Target sequence: MPIIVGTARADRLEGSDTSDLITGNGGDDLIFGGRGNDQLVGGAGDDTLRGGNGNDYLKGGTGNDILYGGNGYDRFIFEQGAKAQDWVKDFQHDVDKIDLSDIDANSNRAGNQAFNWIGYQAFTGHAGEARVYQGGDNSYIAMDFNGDARADMTIAFDNHPVIGLYDMIL

Starting binder sequence: DIFVEALMKILDSVGKSAKKALKYAAKLYELLEKNEKPSKKEKKTIRKYLKKIKKRVKKKIKNNAYLNLADIMIKRIKDDVGVKID

Co-folded model of the target and the binder:
Amino acid sequence: MPIIVGTARADRLEGSDTSDLITGNGGDDLIFGGRGNDQLVGGAGDDTLRGGNGNDYLKGGTGNDILYGGNGYDRFIFEQGAKAQDWVKDFQHDVDKIDLSDIDANSNRAGNQAFNWIGYQAFTGHAGEARVYQGGDNSYIAMDFNGDARADMTIAFDNHPVIGLYDMIL
Amino acid sequence: DIFVEALMKILDSVGKSAKKALKYAAKLYELLEKNEKPSKKEKKTIRKYLKKIKKRVKKKIKNNAYLNLADIMIKRIKDDVGVKID
């Protein structure tokens, strides 16, 4: 499996026709997986990741990242961190997955807690809730880490995709 | 397993500081080569090795590129095997 490593500067990185492992490292990177089941990590900076064909893992990292899964069964992986806004441009309901399992859902408790998916319901004031709502032309996943019934983190999804429990990895 | 092989290459590139993580990754590679579908007991061993690798990677790898690569390989391996390493 080819391994491609970017620099601390803005890079354009292209995968092969096979499964690739690619990191932009730092800087505002443009990463293309191509064919094959690729693993793409943007790293730091405002990155654009395109999975291409195949079943890809896309992790934007820190910064404002733009993610395209492409064709196939893709996994969008998110981490707790900077107050950045990530965008998933082509999420496909019942095909792709949204992976929040690396995020500690409850900042009030030690360890890594899983989110409680509440669907379209409003936050209840309990820490560790994740919900979906629609605004304008988009769907949003919102997460409340500390139970103040406010979104501490959001992820934007273009074109109002349906997002249900079976699309989530919690 | 191509993901464990990639993880071992990453850890080898890091050098001395990842030597213990590489040792656990080699044991993981051998286990997965022997067992296409790990048993419940083997999954416990795989989970143990993955936890040790993840802890060492987080503590010992200072290069952000290698850290990024190791993290996603660990995640892919655990997902493919079907174990949690929280």

The target was the Sphingomonadales peptidase M10 serralysin C-terminal domain-containing protein, and the binder was an 86-residue helical minibinder. The site lay across the target's strands, from hydrophobic Ile3 and Leu21, past Gln39, Val41 and Tyr57, to a charged edge of Arg75, Asp99 and Asp102. Binder helix 4 made most of the starting contacts, while helix 1 reached the target's Met1.

All structures and binding outcomes here were computed, so experiments might show something different. Each variant was built on and compared with the best design so far, called the reference. Swaps always refer to the binder.

## Variant 1: Phe3Tyr + Asp79Lys

Phe3, in helix 1, rested on target Met1. Asp79, in helix 4, hydrogen-bonded to target Tyr57 and formed a salt bridge with target Arg75, close to the like-charged Asp99. The predicted interaction suffered badly, and no reliable pose emerged. Lysine facing arginine could have turned attraction into repulsion, though the pair left the cause open.

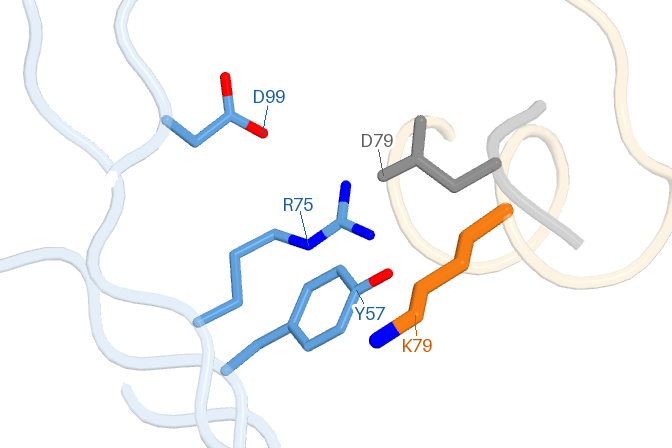
Asp79Lys laid onto the earlier pose near target Tyr57, Arg75 and Asp99, with the old side chain gray, the new one orange and target residues blue. These views use one predicted model apiece and draw its polar contacts as dashes; the text counts only contacts that most of the models share.

## Variant 2: Ile2Phe + Ala6Tyr + Ala65Lys

Ile2 and Ala6 grazed the target's N-terminus, and Ala65, in helix 4, lay against target Asn25. Following these swaps, the binder was predicted to bind about as strongly as before. Neither new aromatic found a lasting contact, while Lys65 reached target Val5 as well as Asn25. The pose shifted, bringing binder Leu22 and Tyr29 onto the target and costing contacts at Phe3 and Asn68, so gains and losses may have cancelled.

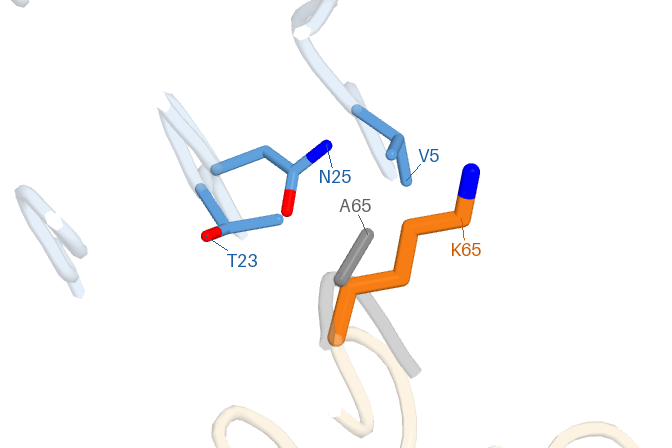
Ala65Lys with target Val5, Thr23 and Asn25.

## Variant 3: Ala6Trp + Ala65Tyr + Asn68Ser

Ala6 brushed target Met1 and Ile3, Ala65 met Asn25, and Asn68 hydrogen-bonded to target Thr23 while touching Val41. When these swaps entered the reference, predicted binding was greatly weakened. Trp6 packed on target Met1 and Ile3, Tyr65 added contacts with target Thr7 and Ala8, and Ser68 kept asparagine's partners. However, binder Phe3 and Met73 lost target Met1, and Ile72 lost Gln39. The added bulk perhaps disturbed existing packing.

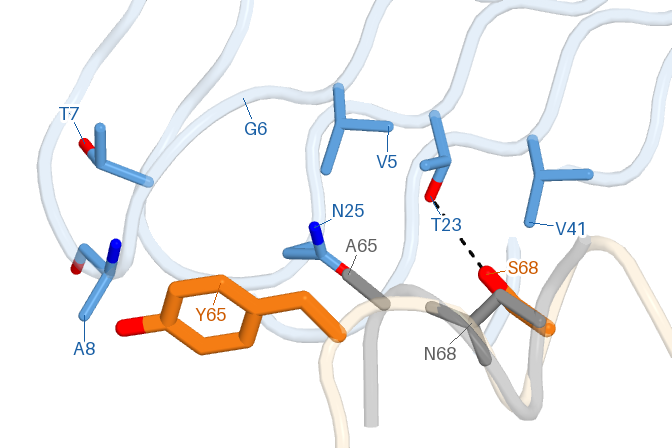
Ala65Tyr + Asn68Ser with target Thr7, Ala8, Thr23, Asn25 and Val41.

## Variant 4: Lys75Val

Lys75, in helix 4, formed salt bridges with target Asp99 and Asp102, hydrogen-bonded to Ser101 and lay against Ile77. The computed verdict on binding was steady. Valine gave up those contacts and packed on target Tyr57, while binder Lys54 paired with Asp102. That compensation may have been enough, especially as exposed salt bridges often contribute little net energy.

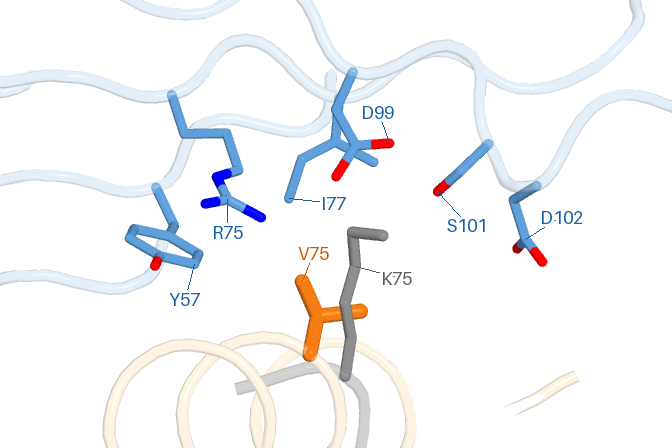
Lys75Val with target Tyr57, Ile77, Asp99, Ser101 and Asp102.

## Variant 5: Ile10Leu + Arg76Ser + Lys78His

Ile10 skimmed target Ile3 and Leu21, Arg76 lay on target Tyr57, and Lys78 only just reached target Ser101. This combination was predicted to be highly detrimental, and it gave no dependable pose. Arg76 had the most substantial contact, making its shortening a plausible but unproven cause.

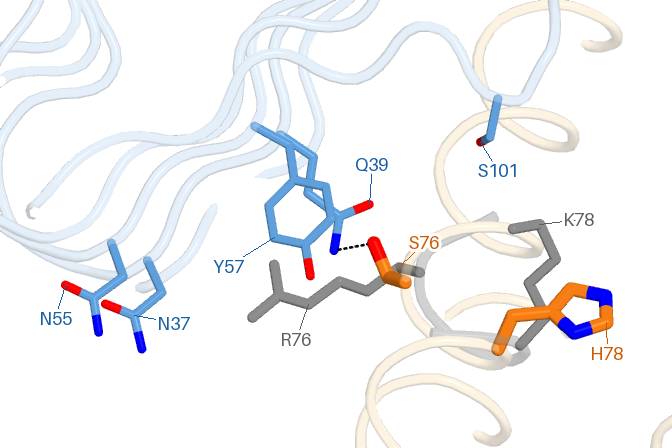
Arg76Ser + Lys78His with target Gln39, Asn55, Tyr57 and Ser101.

## Variant 6: Leu69Val + Asp86Glu

Leu69, in helix 4, sat on target Ile3, Leu21 and Thr23, and the C-terminal Asp86 touched target Asn112. The pair came out as probably far looser than the reference, with no trustworthy placement. Valine is shorter and less favorable in helices than leucine, so position 69 seemed the likelier source of trouble.

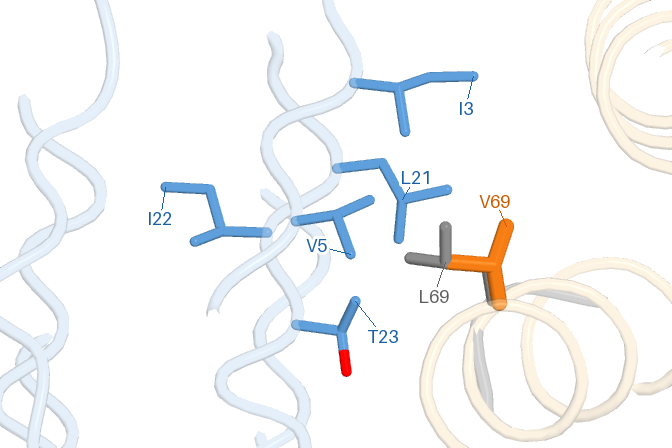
Leu69Val with target Ile3, Leu21 and Thr23.

## Variant 7: Ser13Leu

Ser13, in helix 1, had no regular target partner. The modelled interaction was essentially unaffected. Leucine found no partner either, and contacts elsewhere changed only a little. Hydrophobic surface presumably offered nothing where it could not reach the target.

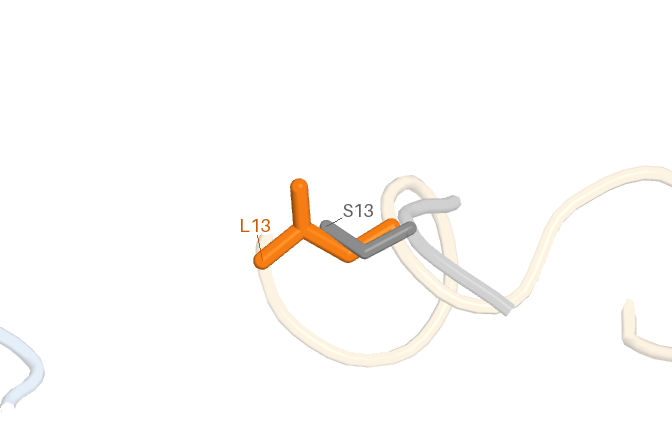
Ser13Leu, with no target residue close enough to draw.

## Variant 8: Phe3Tyr

Phe3 packed against target Met1. Following this swap alone, the binder was predicted to bind more strongly, and the variant became the reference. Tyr3 kept Met1, while binder Lys9, Ile10 and Ile72 gained packing on target Ile3, Leu21 and Tyr57, respectively. Binder Asn68 lost its hydrogen bond to target Thr23. The new hydroxyl showed no bond of its own, so the benefit may have come from subtle reseating. The result also implicated Asp79Lys in variant 1.

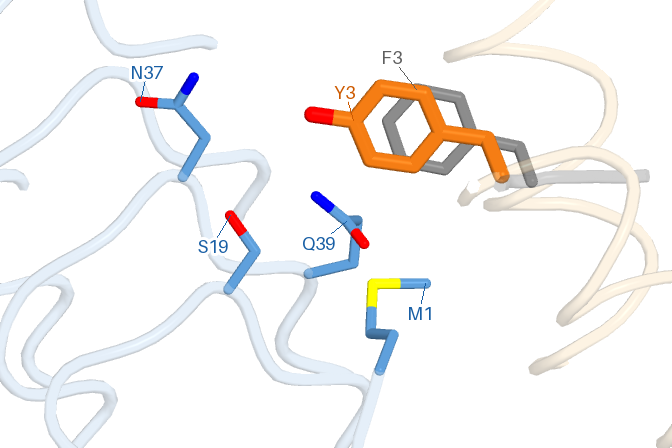
Phe3Tyr with target Met1, Ser19, Asn37 and Gln39.

## Variant 9: Ala65Glu + Lys75Phe

Ala65 touched target Asn25, while Lys75 lay across target Tyr57 and Ile77 and bonded to Asp99, Ser101 and Asp102. With both swaps in the reference, predicted binding fell sharply and no credible pose remained. Valine had been tolerated at 75, so losing lysine alone seemed an insufficient explanation. The bulky ring, or a new negative charge facing an acidic target, might have been responsible.

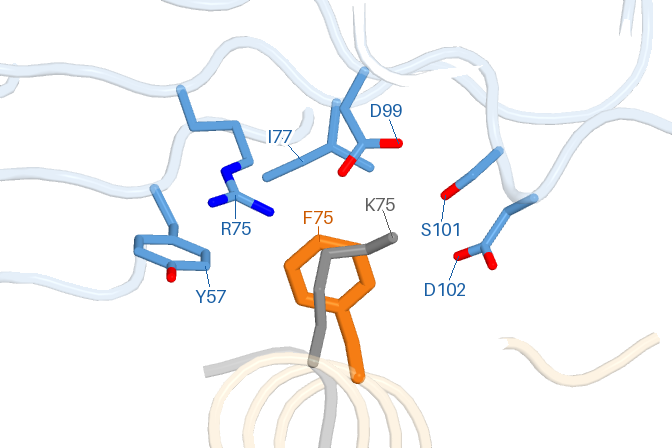
Lys75Phe with target Tyr57, Ile77, Asp99, Ser101 and Asp102.

## Variant 10: Ile72Val + Met73Asn

In mid-helix 4, Ile72 covered target Gln39, Val41, Tyr57 and Ile77, and Met73 covered target Met1, Leu21 and Gln39. The computed verdict was much worse binding, without a well-defined pose. Both swaps shortened central side chains and one added polarity, which probably undermined the hydrophobic heart of the interface. Their separate effects were unknown.

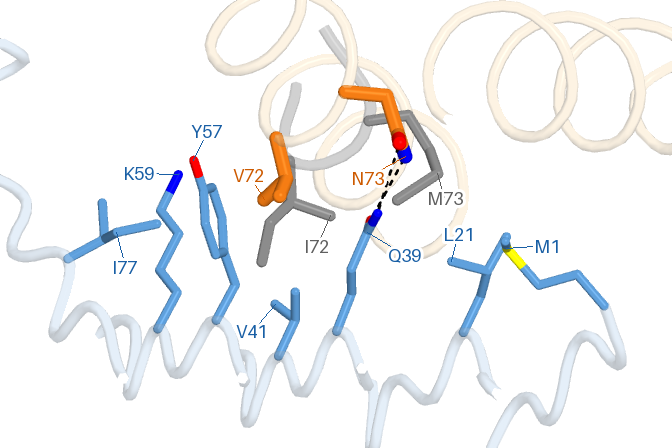
Ile72Val + Met73Asn with target Met1, Leu21, Gln39, Val41, Tyr57 and Ile77.

## Variant 11: Ile10Met + Arg76Gln

Ile10 rested on target Leu21. Arg76 lay on target Tyr57 and hydrogen-bonded to the backbone of Asp38 and Asn55. The pair was predicted to be very harmful to binding. Met10 held no stable contact, and Gln76 kept Tyr57 but traded the backbone bonds for one to target Gln39. Binder Lys9, Ile72 and Met73 also lost some packing. Arginine's reach may have mattered here and in variant 5, although both also altered position 10.

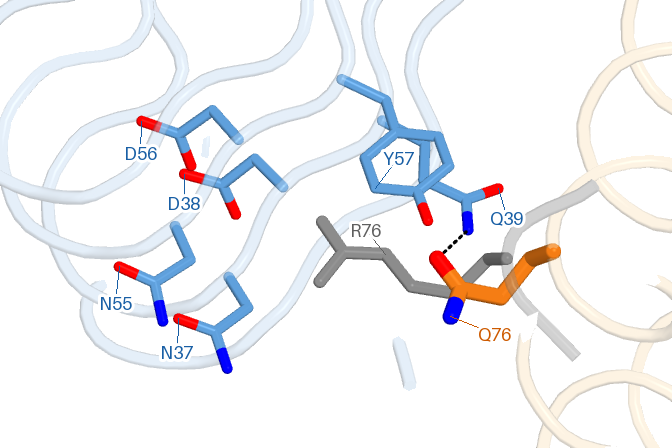
Arg76Gln with target Asp38, Gln39, Asn55 and Tyr57.

## Variant 12: Leu69Val + Asp79Gly

Leu69 packed on target Leu21 and Thr23, and Asp79 engaged target Tyr57 and Arg75. This variant was flagged as probably much looser than the reference, and it could not be placed with confidence. Glycine removed the acidic side chain and tends to destabilize helices, while valine shortened the packing residue. Either could have sufficed.

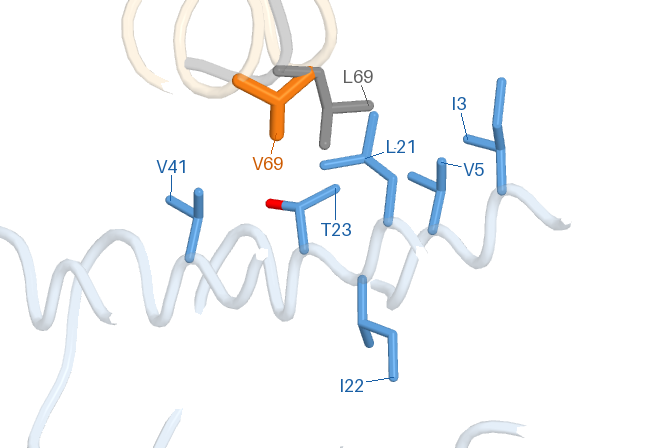
Leu69Val with target Ile3, Leu21, Thr23 and Val41.

## Variant 13: Asn68Asp + Asp86Asn

Asn68 touched target Val41, and Asp86 by now had no persistent partner. The predicted interaction benefited, and both swaps were carried into the new reference. Asp68 still touched Val41 and Asn86 stayed free, so the contacts did not explain the gain. Moving a negative charge from the tail toward target Lys59 might have helped, but no salt bridge appeared.

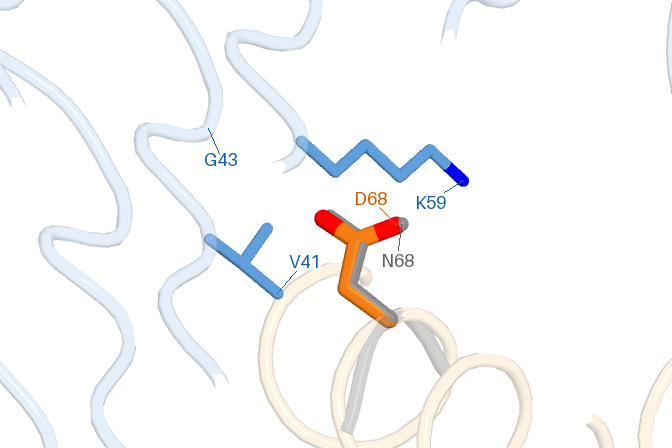
Asn68Asp with target Val41, Gly43 and Lys59.

## Variant 14: Lys9Met

Lys9, in helix 1, leaned on target Ile3. Following the swap, the binder was expected to bind more weakly. Methionine kept that contact, so packing did not account for the drop. A positive charge may have suited this aspartate-rich target better.

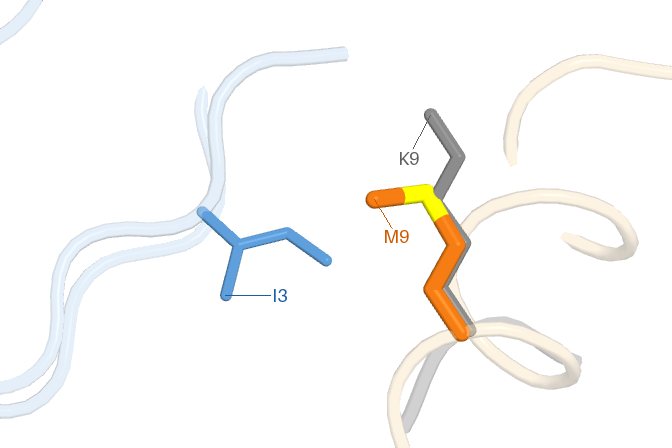
Lys9Met with target Ile3.

## Variant 15: Lys37His + Asp80Arg

Neither Lys37, in a loop, nor Asp80, in helix 4, made steady contact with the target. When these swaps were introduced, modelled binding weakened. The new side chains stayed clear too, leaving no contact-based explanation. An indirect effect on the fold or charge distribution was possible.

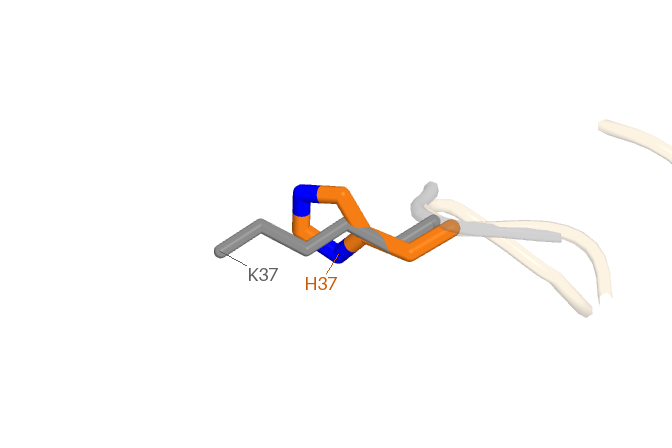
Lys37His, with no target residue near enough to draw.

## Variant 16: Ile2Met + Lys9Arg + Lys75Val

Ile2 grazed target Met1 and Ser19, Lys9 touched target Ile3, and Lys75 bridged to target Asp99 and Asp102. The predicted verdict was about the same binding. Met2 packed on target Met1, and Arg9 hydrogen-bonded to its backbone while keeping Ile3. Val75 retained only target Tyr57, with binder Lys54 again taking up Asp102. Gains along helix 1 may have offset a loss at 75, or every effect may have been small.

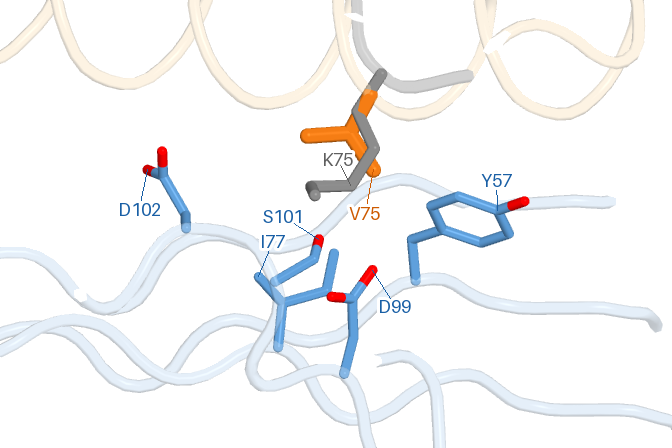
Lys75Val with target Tyr57, Ile77, Asp99, Ser101 and Asp102.

## Variant 17: Ala65Leu + Leu69Gln

Ala65 sat against target Asn25, and Leu69 against target Leu21 and Thr23. Together the swaps were predicted to be strongly detrimental. Leu65 made only glancing contact, and binder Ile72 lost target Val41. Gln69 kept target Leu21 and hydrogen-bonded to Thr23, Gln39 and the Ile22 backbone. Those bonds may not have repaid the cost of burying a polar group where leucine had been.

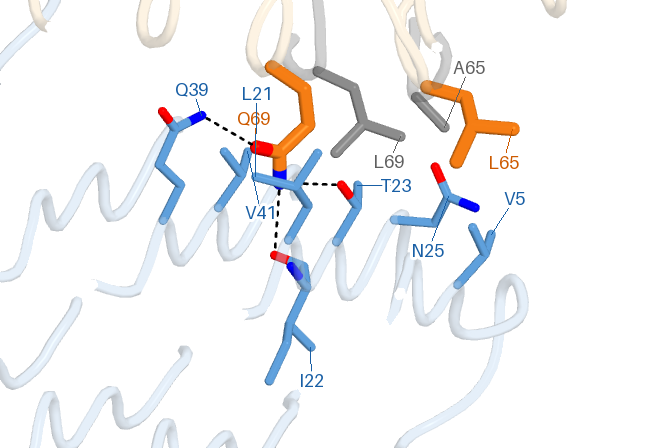
Ala65Leu + Leu69Gln with target Leu21, Ile22, Thr23, Asn25 and Gln39.

## Variant 18: Ile2Met + Lys9Arg + Ile10Val

Along helix 1, Ile2 brushed target Met1 and Ser19, Lys9 met target Ile3, and Ile10 rested on target Leu21. This set was flagged as probably tighter and became the reference. Met2 packed on target Met1 and Ser19, while Arg9 kept Ile3 and bonded to the Met1 backbone. Val10 only skimmed target Leu21, and binder Ala6 gained Met1. The smaller valine may have let the helix settle, but variant 16 also differed at position 75, so no single swap could be credited.

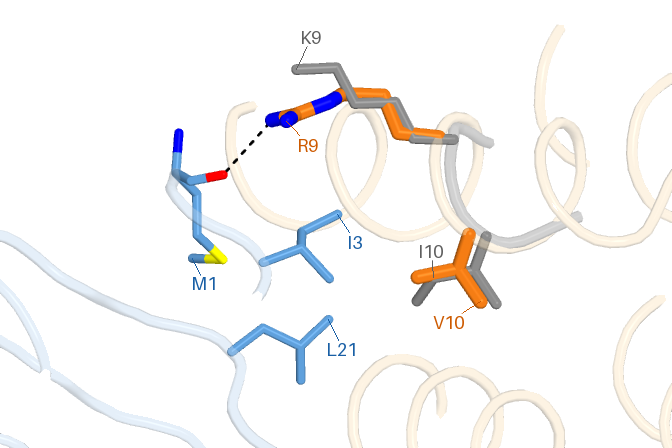
Lys9Arg + Ile10Val with target Met1, Ile3 and Leu21.

## What the predictions favored

Variant 18 was the best overall, carrying Ile2Met + Phe3Tyr + Lys9Arg + Ile10Val + Asn68Asp + Asp86Asn. It had a confident interface and was predicted to bind far better than the start.

Final binder sequence: DMYVEALMRVLDSVGKSAKKALKYAAKLYELLEKNEKPSKKEKKTIRKYLKKIKKRVKKKIKNNAYLDLADIMIKRIKDDVGVKIN

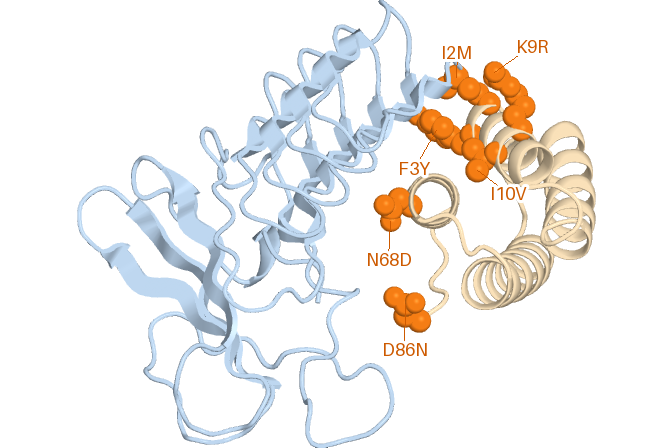
The final complex, with the target pale blue, the binder pale orange and side chains changed from the start as orange spheres.

The predictions favored a hydrophobic center on helix 4, with Leu69, Ile72 and Met73 covering the target's Leu21, Thr23, Gln39 and Val41. Beside it, they favored long, basic Arg76 reaching the target backbone and acidic Asp79 meeting target Tyr57 and Arg75. Shorter or more polar replacements in the center, and any replacement at 76 or 79, accompanied large predicted losses, though always alongside other swaps. Position 75 accepted lysine or valine, and the best design had alanine at 65 and aspartate at 68.

On helix 1, the predictions favored Tyr3 against target Met1 and a basic residue at 9 over target Ile3, with Met2 and Val10 supported only in combination. They argued against methionine at 9, and against adding bulk or hydrogen bonds at the expense of the central packing.